The target is the YcgL domain-containing protein KDI52_06565 from a Xanthomonadales bacterium, possibly just one domain of it. The site spans helices, strands and loops, mixing aromatic and aliphatic side chains with charged ones. The binder is a 124-residue nanobody.

Target sequence: MICQVYRSDTKEGLYLYLSDNEQIEDLQPELLKLIGKYTHVMELDLNSRSQLAQADIEKVKQSLSENGYYLQFPPDPVKNVLKYT

Starting nanobody: QVKLEESGGGLVQAGGSLRLSCAASERLKFLSFIAWFRQAPGAEREFVAVIFNGSVWDYYADSVKGRFTISRDNAKVTVYLQMNNLKREDTAVYFCAVIELRFRGDTETPYDYWGQGTQVTVSS

A model of the two together, with the target as the first chain:
């Protein structure tokens, strides 16, 4: 299973895994707004490597199959997103 | 305004299980996190688990990893916390929270909504 990996340039630690048969421009507008500016990082074969230290490879495969993409947030989004006082 | 109602708390013996529910009064926005927090008497509120409404991504506090599972129904109005192998230190009031990410231009602003909490008591 081949995917294309993009990094958000505006949200540190946010990565997009995109199915190889999908175009990033065709993603939902809300998703593109969340990602902001982005840079292509690599092409990844999920079957030949399991070096996804911050992502569960089986969740990535499932999301690519079902939705065409997978979003990976930083390991501790609570500090950055749930700051609420 | 979204209203949240927790349920499923109660008294359970150590090693037992409970399933908490968080019902939202309306469908949650795509750019939302749904989280569980807990607060024991005399302690600060602590993070338990979170799921992102827009994808399958989730994250757990180290203290509950492997024992608790966060999930949601396909209608996207109820979030669950399955708690297994409960311990005395899991005794707390558990709160559901929704954090909506809203944009003003390129500026992202979180808005949070909280339930009233449900008591979980783990006995020996």
């Amino acid at each position: 299973m081949i995917c294309q990996v993009y990094r958000s340039d505006t949200k540190e630690g946010l990565y997009l895994y995109l199915s190889d048969n999908e175009q990033i421009e065709d993603l939902q507008p809300e998703l593109l707004k969340l990602i902001g500016k982005y840079t292509h990082v690599m092409e990844l074969d999920l079957n030949s490597r399991s070096q996804l230290a911050q992502a569960d490879i089986e969740k990535v495969k499932q999301s690519l199959s079902e939705n065409g993409y997978y979003l990976q947030f930083p390991p501790d989004p609570v500090k950055n997103v749930l700051k609420y006082t | 305004q979204v209203k949240l109602e927790e349920s499923g708390g109660g008294l359970v013996q150590a090693g037992g299980s409970l399933r908490l529910s968080c019902a939202a009064s309306e469908r949650l926005k795509f750019l939302s996190f749904i989280a569980w927090f807990r607060q024991a008497p005399g302690a600060e509120r602590e993070f338990v688990a979170v799921i992102f409404n827009g994808s399958v991504w989730d994250y757990y506090a180290d203290s509950v990893k492997g024992r608790f599972t966060i999930s949601r129904d396909n209608a996207k109005v109820t979030v669950y916390l399955q708690m297994n192998n409960l311990k005395r230190e899991d005794t707390a009031v558990y709160f559901c929270a929704v954090i909506e990410l809203r944009f003003r231009g390129d500026t992202e602003t979180p808005y949070d909504y909280w339930g009233q909490g449900t008591q979980v008591t783990v006995s020996s």

Numbering runs sequentially along each chain, not by an antibody scheme. Every structure and outcome here reflects a computed view of the interface, not a laboratory result.

At the start, the binder's CDR1 meets target Gln28, Glu30, Leu31 and Leu34, and also reaches Phe73 and Val81. CDR2 lies along the target from Tyr69 to Pro77, CDR3 touches target Lys11, Lys33 and Leu34, and the framework covers target Val78 and Leu82. Each mutant of the binder is compared with the reference, the best design so far.

## Position 57

Trp57 in CDR2 rests against target Phe73 and Pro77. Is the Trp57 to Pro mutant likely to gain or lose affinity?

It is predicted to lose a great deal, and Trp57 stays. No reliable bound arrangement emerges. Proline removes a broad aromatic surface and constrains the backbone, and either could be responsible.

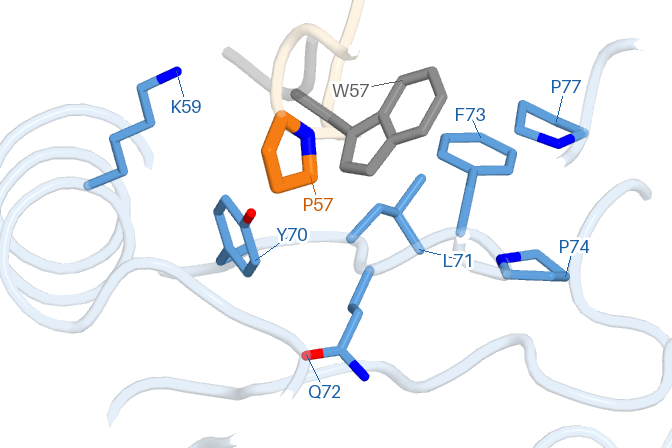
Trp57 to Pro laid onto the reference pose near target Tyr70, Phe73 and Pro77, with the old side chain gray, the new one orange and target residues blue. Only one of the repeated predictions is pictured each time, with dashes for its possible hydrogen bonds; the text counts only contacts that most of the models share.

## Positions 55, 101 and 110

Ser55 in CDR2 grazes target Leu71. In CDR3, Leu101 brushes target Leu34 and Pro110 has no lasting contact. Do Ser55 to Met, Leu101 to Val and Pro110 to Gly together loosen the binder's hold?

No, the predicted hold becomes firmer, and this mutant is the new reference. Met55 lies against target Tyr69, Tyr70, Leu71 and Phe73, while the other replacements add no contacts. Binder Val56 shifts from target Tyr70 to Ser63, and binder Phe33 reaches target Leu82. Flexible, nonpolar methionine plausibly suits the aromatic patch, though its effect is not isolated.

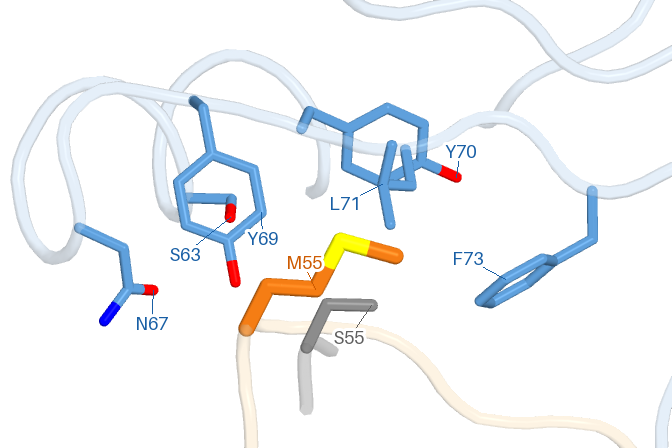
Ser55 to Met beside target Tyr69, Tyr70, Leu71 and Phe73.

## Positions 30, 31 and 54

In CDR1, Phe30 touches target Gln28, Leu31 and Tyr69, and the binder's own Leu31 touches target Glu30, Leu31 and Leu34. In CDR2, the Gly54 backbone hydrogen-bonds to target Tyr69. With Phe30 to Arg, Leu31 to Ile and Gly54 to Lys, does binding go down?

Yes, predicted binding drops sharply, and the mutant is set aside. The binder cannot be placed with confidence. Long, charged side chains may suit these largely nonpolar surroundings poorly, but no single replacement can be blamed.

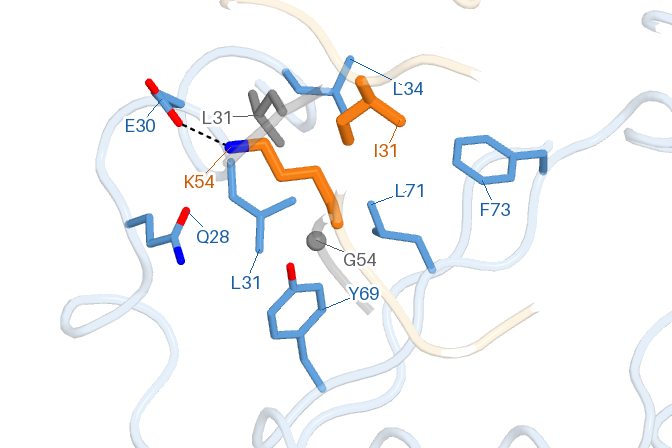
Leu31 to Ile and Gly54 to Lys, with target Glu30, Leu34 and Tyr69.

## Position 56

Val56 in CDR2 contacts target Lys59, Gln62 and Ser63, and its backbone hydrogen-bonds to that serine. Is Val56 to Leu likely to raise or lower affinity?

Probably neither: predicted affinity holds, and the reference keeps valine. Leu56 touches only target Gln62, while binder Phe37 and Ile99 pick up target Leu82. Gains and losses across the interface may cancel.

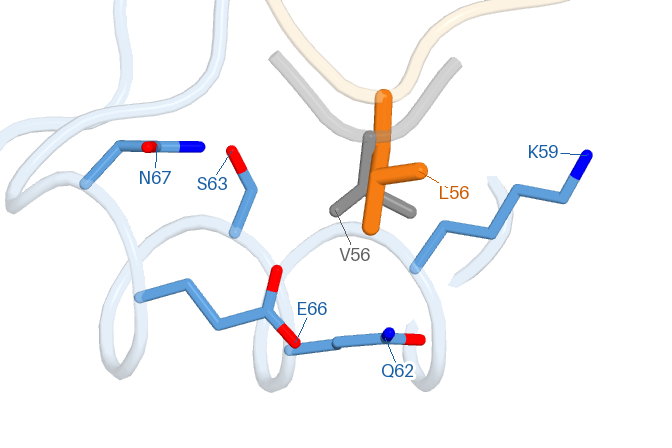
Val56 to Leu near target Lys59, Gln62 and Ser63.

## Positions 30, 55 and 57

Binder Phe30 meets target Gln28, Leu31 and Tyr69. In CDR2, Met55 covers the patch around target Leu71, and Trp57 meets target Tyr70, Phe73 and Pro77. Do Phe30 to Ile, Met55 to Asp and Trp57 to Tyr reduce the hold?

Yes, the modelled hold is greatly reduced, and none is kept. There is no dependable complex to inspect. Burying aspartate in a hydrophobic patch could be costly, as could shrinking the aromatic residues.

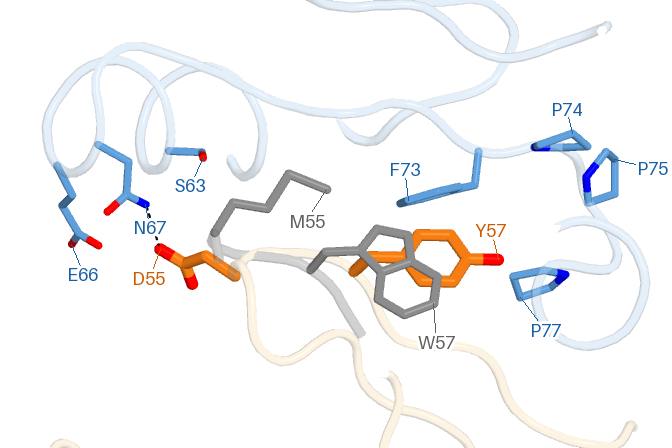
Met55 to Asp and Trp57 to Tyr, with target Ser63, Phe73 and Pro77.

## Position 112

Asp112 in CDR3 has no persistent contact with the target. If we introduce Asp112 to Thr, does binding go down?

No, predicted binding goes up, and Thr112 joins the reference. It hydrogen-bonds to the backbone of target Tyr84 and rests against Thr85. Binder Ile99 and Glu108 also gain contacts with target Tyr84. Threonine's hydroxyl and methyl groups probably help secure the target's C-terminal end.

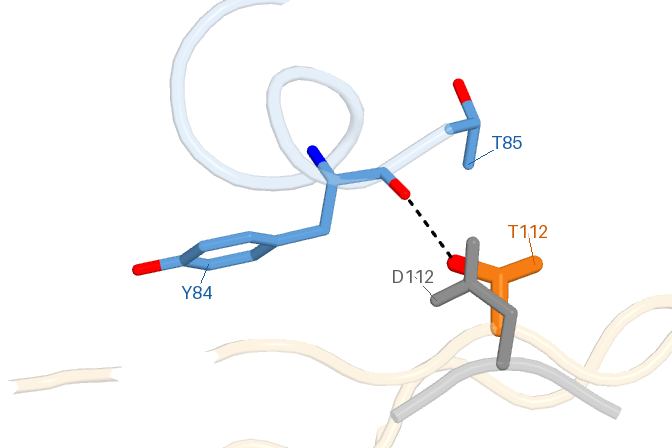
Asp112 to Thr beside target Tyr84 and Thr85.

## Positions 30, 59 and 108

Binder Phe30 touches target Gln28, Leu31 and Tyr69, and Tyr59 in CDR2 touches target Pro77 and Val78. Glu108 in CDR3 forms salt bridges with target Lys11 and Lys83 and a hydrogen bond with Tyr84. Are Phe30 to Ile, Tyr59 to Phe and Glu108 to Ile likely to add affinity or cost it?

They are predicted to cost a lot, so the reference stands. Ile30 retains only target Gln28, and Phe59 keeps the old partners. Ile108 lies against target Lys11 and Leu34 without glutamate's polar bonds. Losing those bonds is a plausible cause, though the other replacements may contribute.

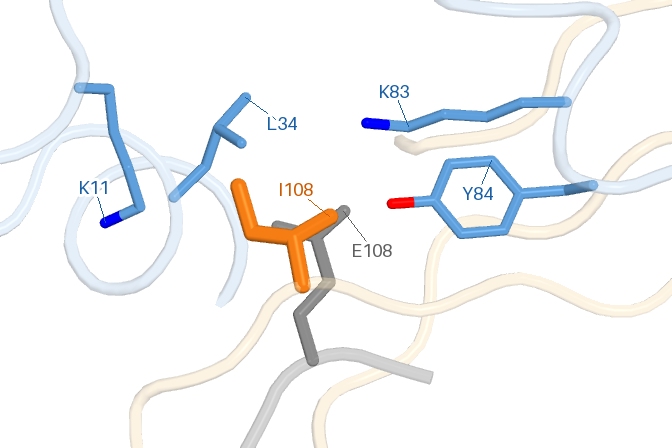
Glu108 to Ile among target Lys11, Leu34, Lys83 and Tyr84.

## Positions 54, 99 and 103

Binder Gly54 bonds through its backbone to target Tyr69. In CDR3, Ile99 contacts target Tyr84 and Thr85, and Phe103 contacts target Lys33 and Leu34. Do Gly54 to Ile, Ile99 to Lys and Phe103 to Ile weaken the hold?

Yes, the computed hold is far weaker, and all are discarded. The binder finds no convincing placement. Crowding at 54, charge at 99 or the missing ring at 103 could each matter.

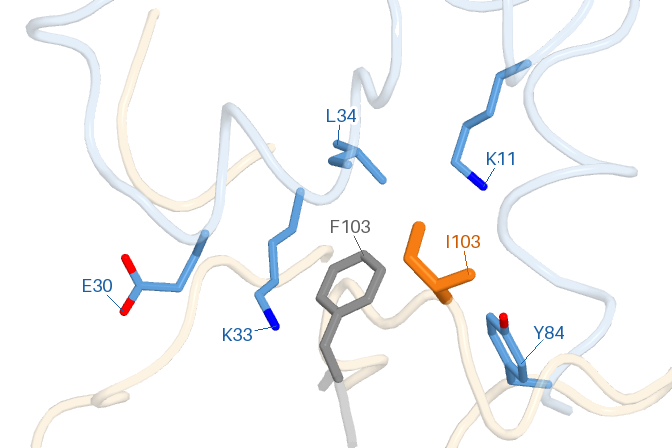
Phe103 to Ile laid onto the reference pose near target Lys33 and Leu34.

## Position 33

Phe33 in CDR1 sits against target Phe73 and Val81. With Phe33 to Val, does binding fall?

Yes, it falls steeply in the prediction, and Phe33 stays. The bound geometry becomes uncertain. Valine is still hydrophobic but is probably too short to fill the ring's space.

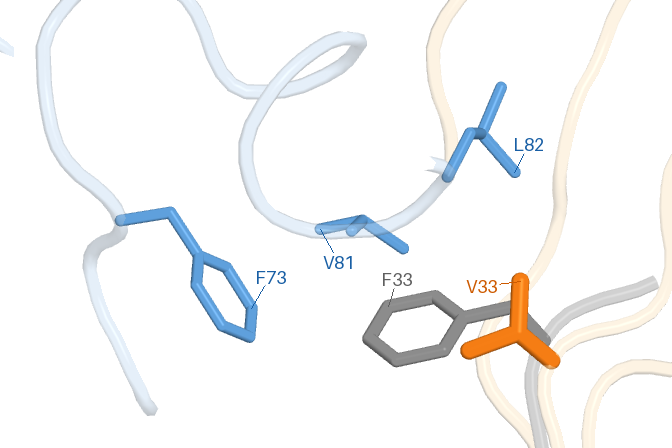
Phe33 to Val with target Phe73, Val81 and Leu82.

## Position 103

Phe103 in CDR3 leans on Lys33 and Leu34 in a target helix. Is the Phe103 to Trp mutant likely to gain or lose affinity?

A large loss is predicted, so phenylalanine remains. Trp103 touches the same residues, and the contacts do not explain the result. The larger ring may simply fit less well.

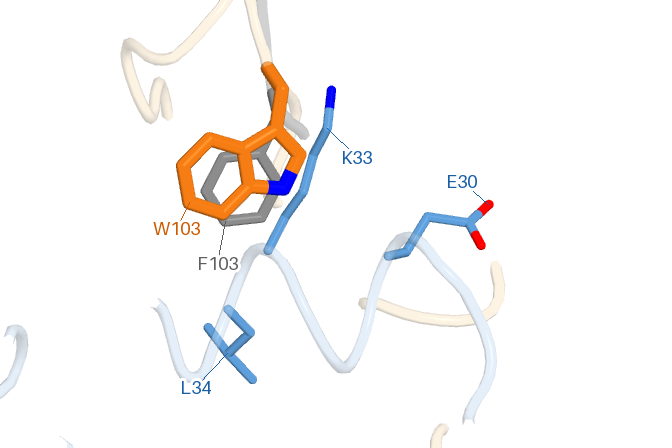
Phe103 to Trp beside target Glu30, Lys33 and Leu34.

## An amide at 55

Met55 in CDR2 covers target Tyr69, Tyr70, Leu71 and Phe73. Does Met55 to Gln reduce the binder's grip?

No, the predicted grip is about the same, and the reference keeps methionine. Gln55 touches target Tyr70 and Leu71 and hydrogen-bonds to the latter's backbone. That bond may compensate for the reduced packing.

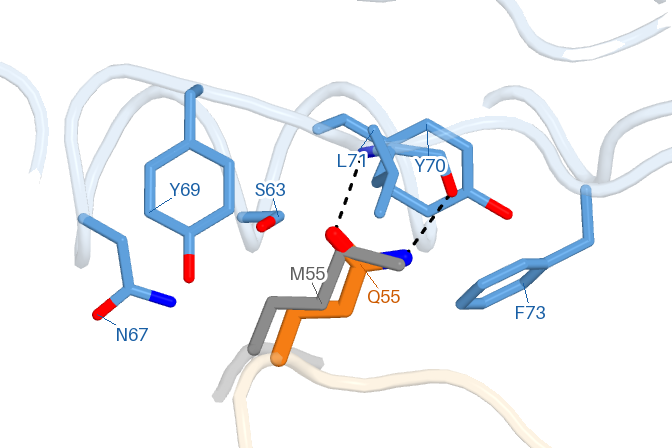
Met55 to Gln near target Tyr69, Tyr70, Leu71 and Phe73.

## A ring at 55

Binder Met55 still occupies the patch around target Leu71. If we introduce Met55 to Tyr, does binding go down?

Yes, modelled binding drops heavily, and methionine stays. Tyr55 contacts target Tyr69, Tyr70 and Leu71 and, like glutamine, bonds to the Leu71 backbone. However, binder Gly54 loses its hydrogen bond to target Tyr69, suggesting that the rigid ring displaces the loop where a flexible chain does not.

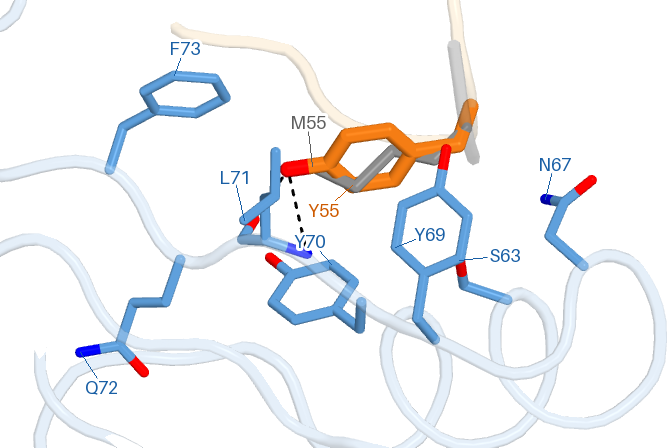
Met55 to Tyr near target Tyr69, Tyr70, Leu71 and Phe73.

## A hydroxyl at 56

Val56 in CDR2 rests on target Lys59, Gln62 and Ser63. Is Val56 to Ser likely to raise or lower affinity?

Predicted affinity hardly moves, and valine is retained. Ser56 only skims target Lys59, Ser63 and Tyr70, while framework Phe37 and Phe47 gain contacts. Since leucine is also tolerated, close packing here seems to matter little.

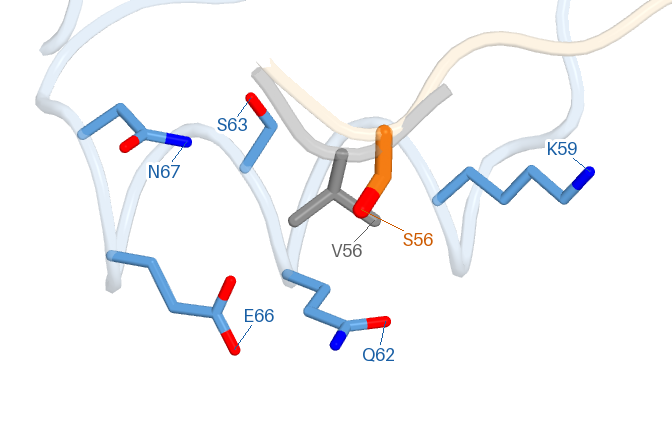
Val56 to Ser with target Lys59, Gln62 and Ser63.

## Position 108

Glu108 in CDR3 pairs with target Lys11 and Lys83, and both touches and hydrogen-bonds to Tyr84. Does Glu108 to Lys loosen the hold?

Yes, the predicted hold is much looser, and Glu108 stays. No trustworthy arrangement is found. Reversing the charge probably turns attraction to the target's lysines into repulsion.

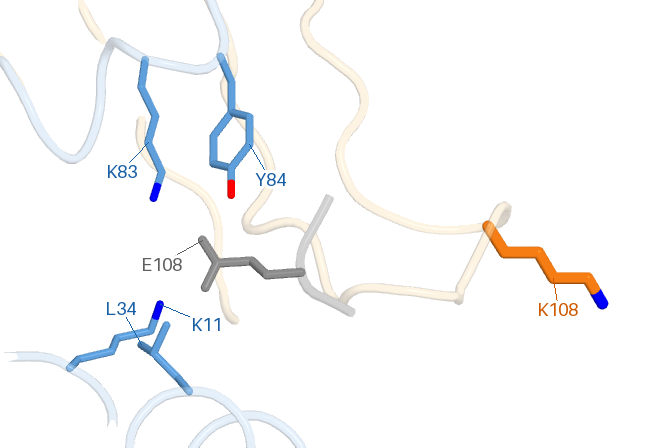
Glu108 to Lys laid onto the reference pose near target Lys11, Lys83 and Tyr84.

## Position 30

Phe30 in CDR1 contacts target Gln28, Leu31 and Tyr69. With Phe30 to Leu, does binding decline?

No, predicted binding rises, and this mutant becomes the reference. Leu30 touches only target Gln28, while binder Leu31 regains target Leu34. A smaller side chain may let the loop settle, but the contacts are an incomplete explanation: the same pattern appears in the poorly performing mutant carrying Ile30, Phe59 and Ile108.

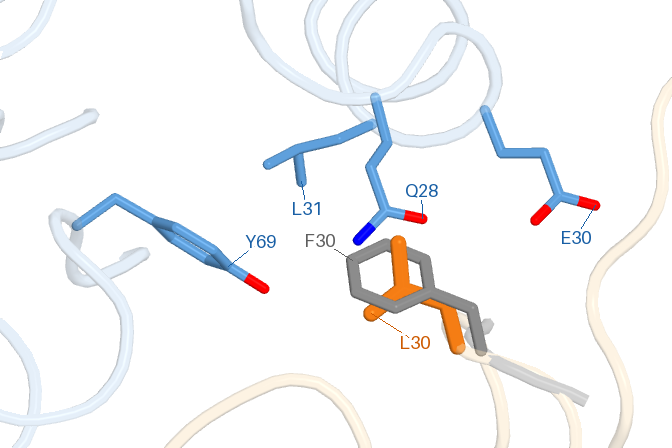
Phe30 to Leu beside target Gln28, Leu31 and Tyr69.

## Positions 29, 54 and 104

Lys29 in CDR1 and Arg104 in CDR3 have no stable target partners, while binder Gly54 makes its backbone bond to target Tyr69. Are Lys29 to Arg, Gly54 to Ala and Arg104 to Thr likely to add affinity or cost it?

They are predicted to add affinity, and all are carried forward. Arg29 forms a salt bridge with target Glu30, Ala54 preserves the backbone bond, and Thr104 has no steady partner. Binder Met55 loses touch with target Tyr69. The salt bridge is a plausible source of the gain, but no mutant tests it alone.

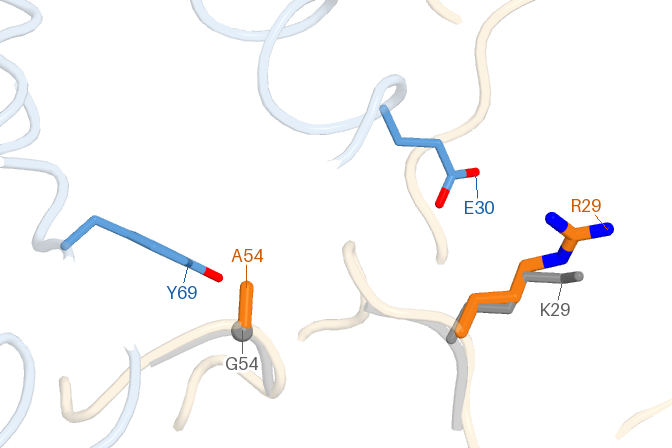
Gly54 to Ala and Lys29 to Arg, with target Glu30 and Tyr69.

## What the target favors

That mutant is the best design overall, with a confidently modelled interface and far better predicted binding than the start. It carries Lys29 to Arg, Phe30 to Leu, Gly54 to Ala, Ser55 to Met, Leu101 to Val, Arg104 to Thr, Pro110 to Gly and Asp112 to Thr.

Final nanobody: QVKLEESGGGLVQAGGSLRLSCAASERLRLLSFIAWFRQAPGAEREFVAVIFNAMVWDYYADSVKGRFTISRDNAKVTVYLQMNNLKREDTAVYFCAVIEVRFTGDTETGYTYWGQGTQVTVSS

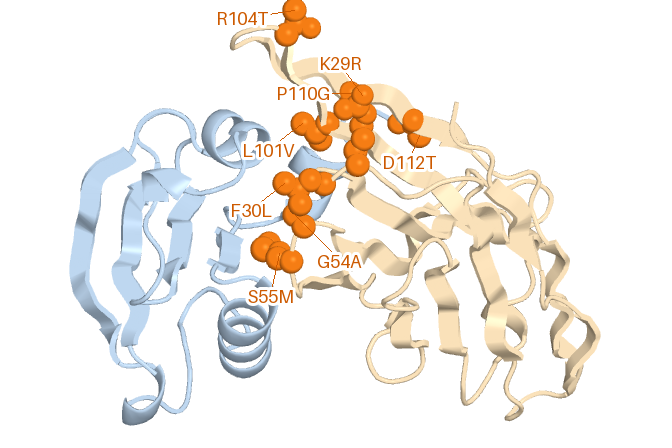
The final complex, with the target pale blue, the binder pale orange and side chains that differ from the start as orange spheres.

The predictions favor an aromatic core, with binder Phe33 and Trp57 around target Phe73, and binder Phe103 against target Lys33 and Leu34. In CDR2 they favor a flexible methionine or glutamine at 55 and, less certainly, a small residue at 54, while 56 accepts valine, leucine or serine. In CDR3 they favor glutamate at 108 facing target Lys11 and Lys83, and threonine at 112 against the target's tail. In CDR1, leucine is preferred to phenylalanine at 30, and arginine at 29 may help by pairing with target Glu30.

They argue against proline at 57, lysine at 108, shrinking 33 to valine, and the added bulk of tyrosine at 55 or tryptophan at 103.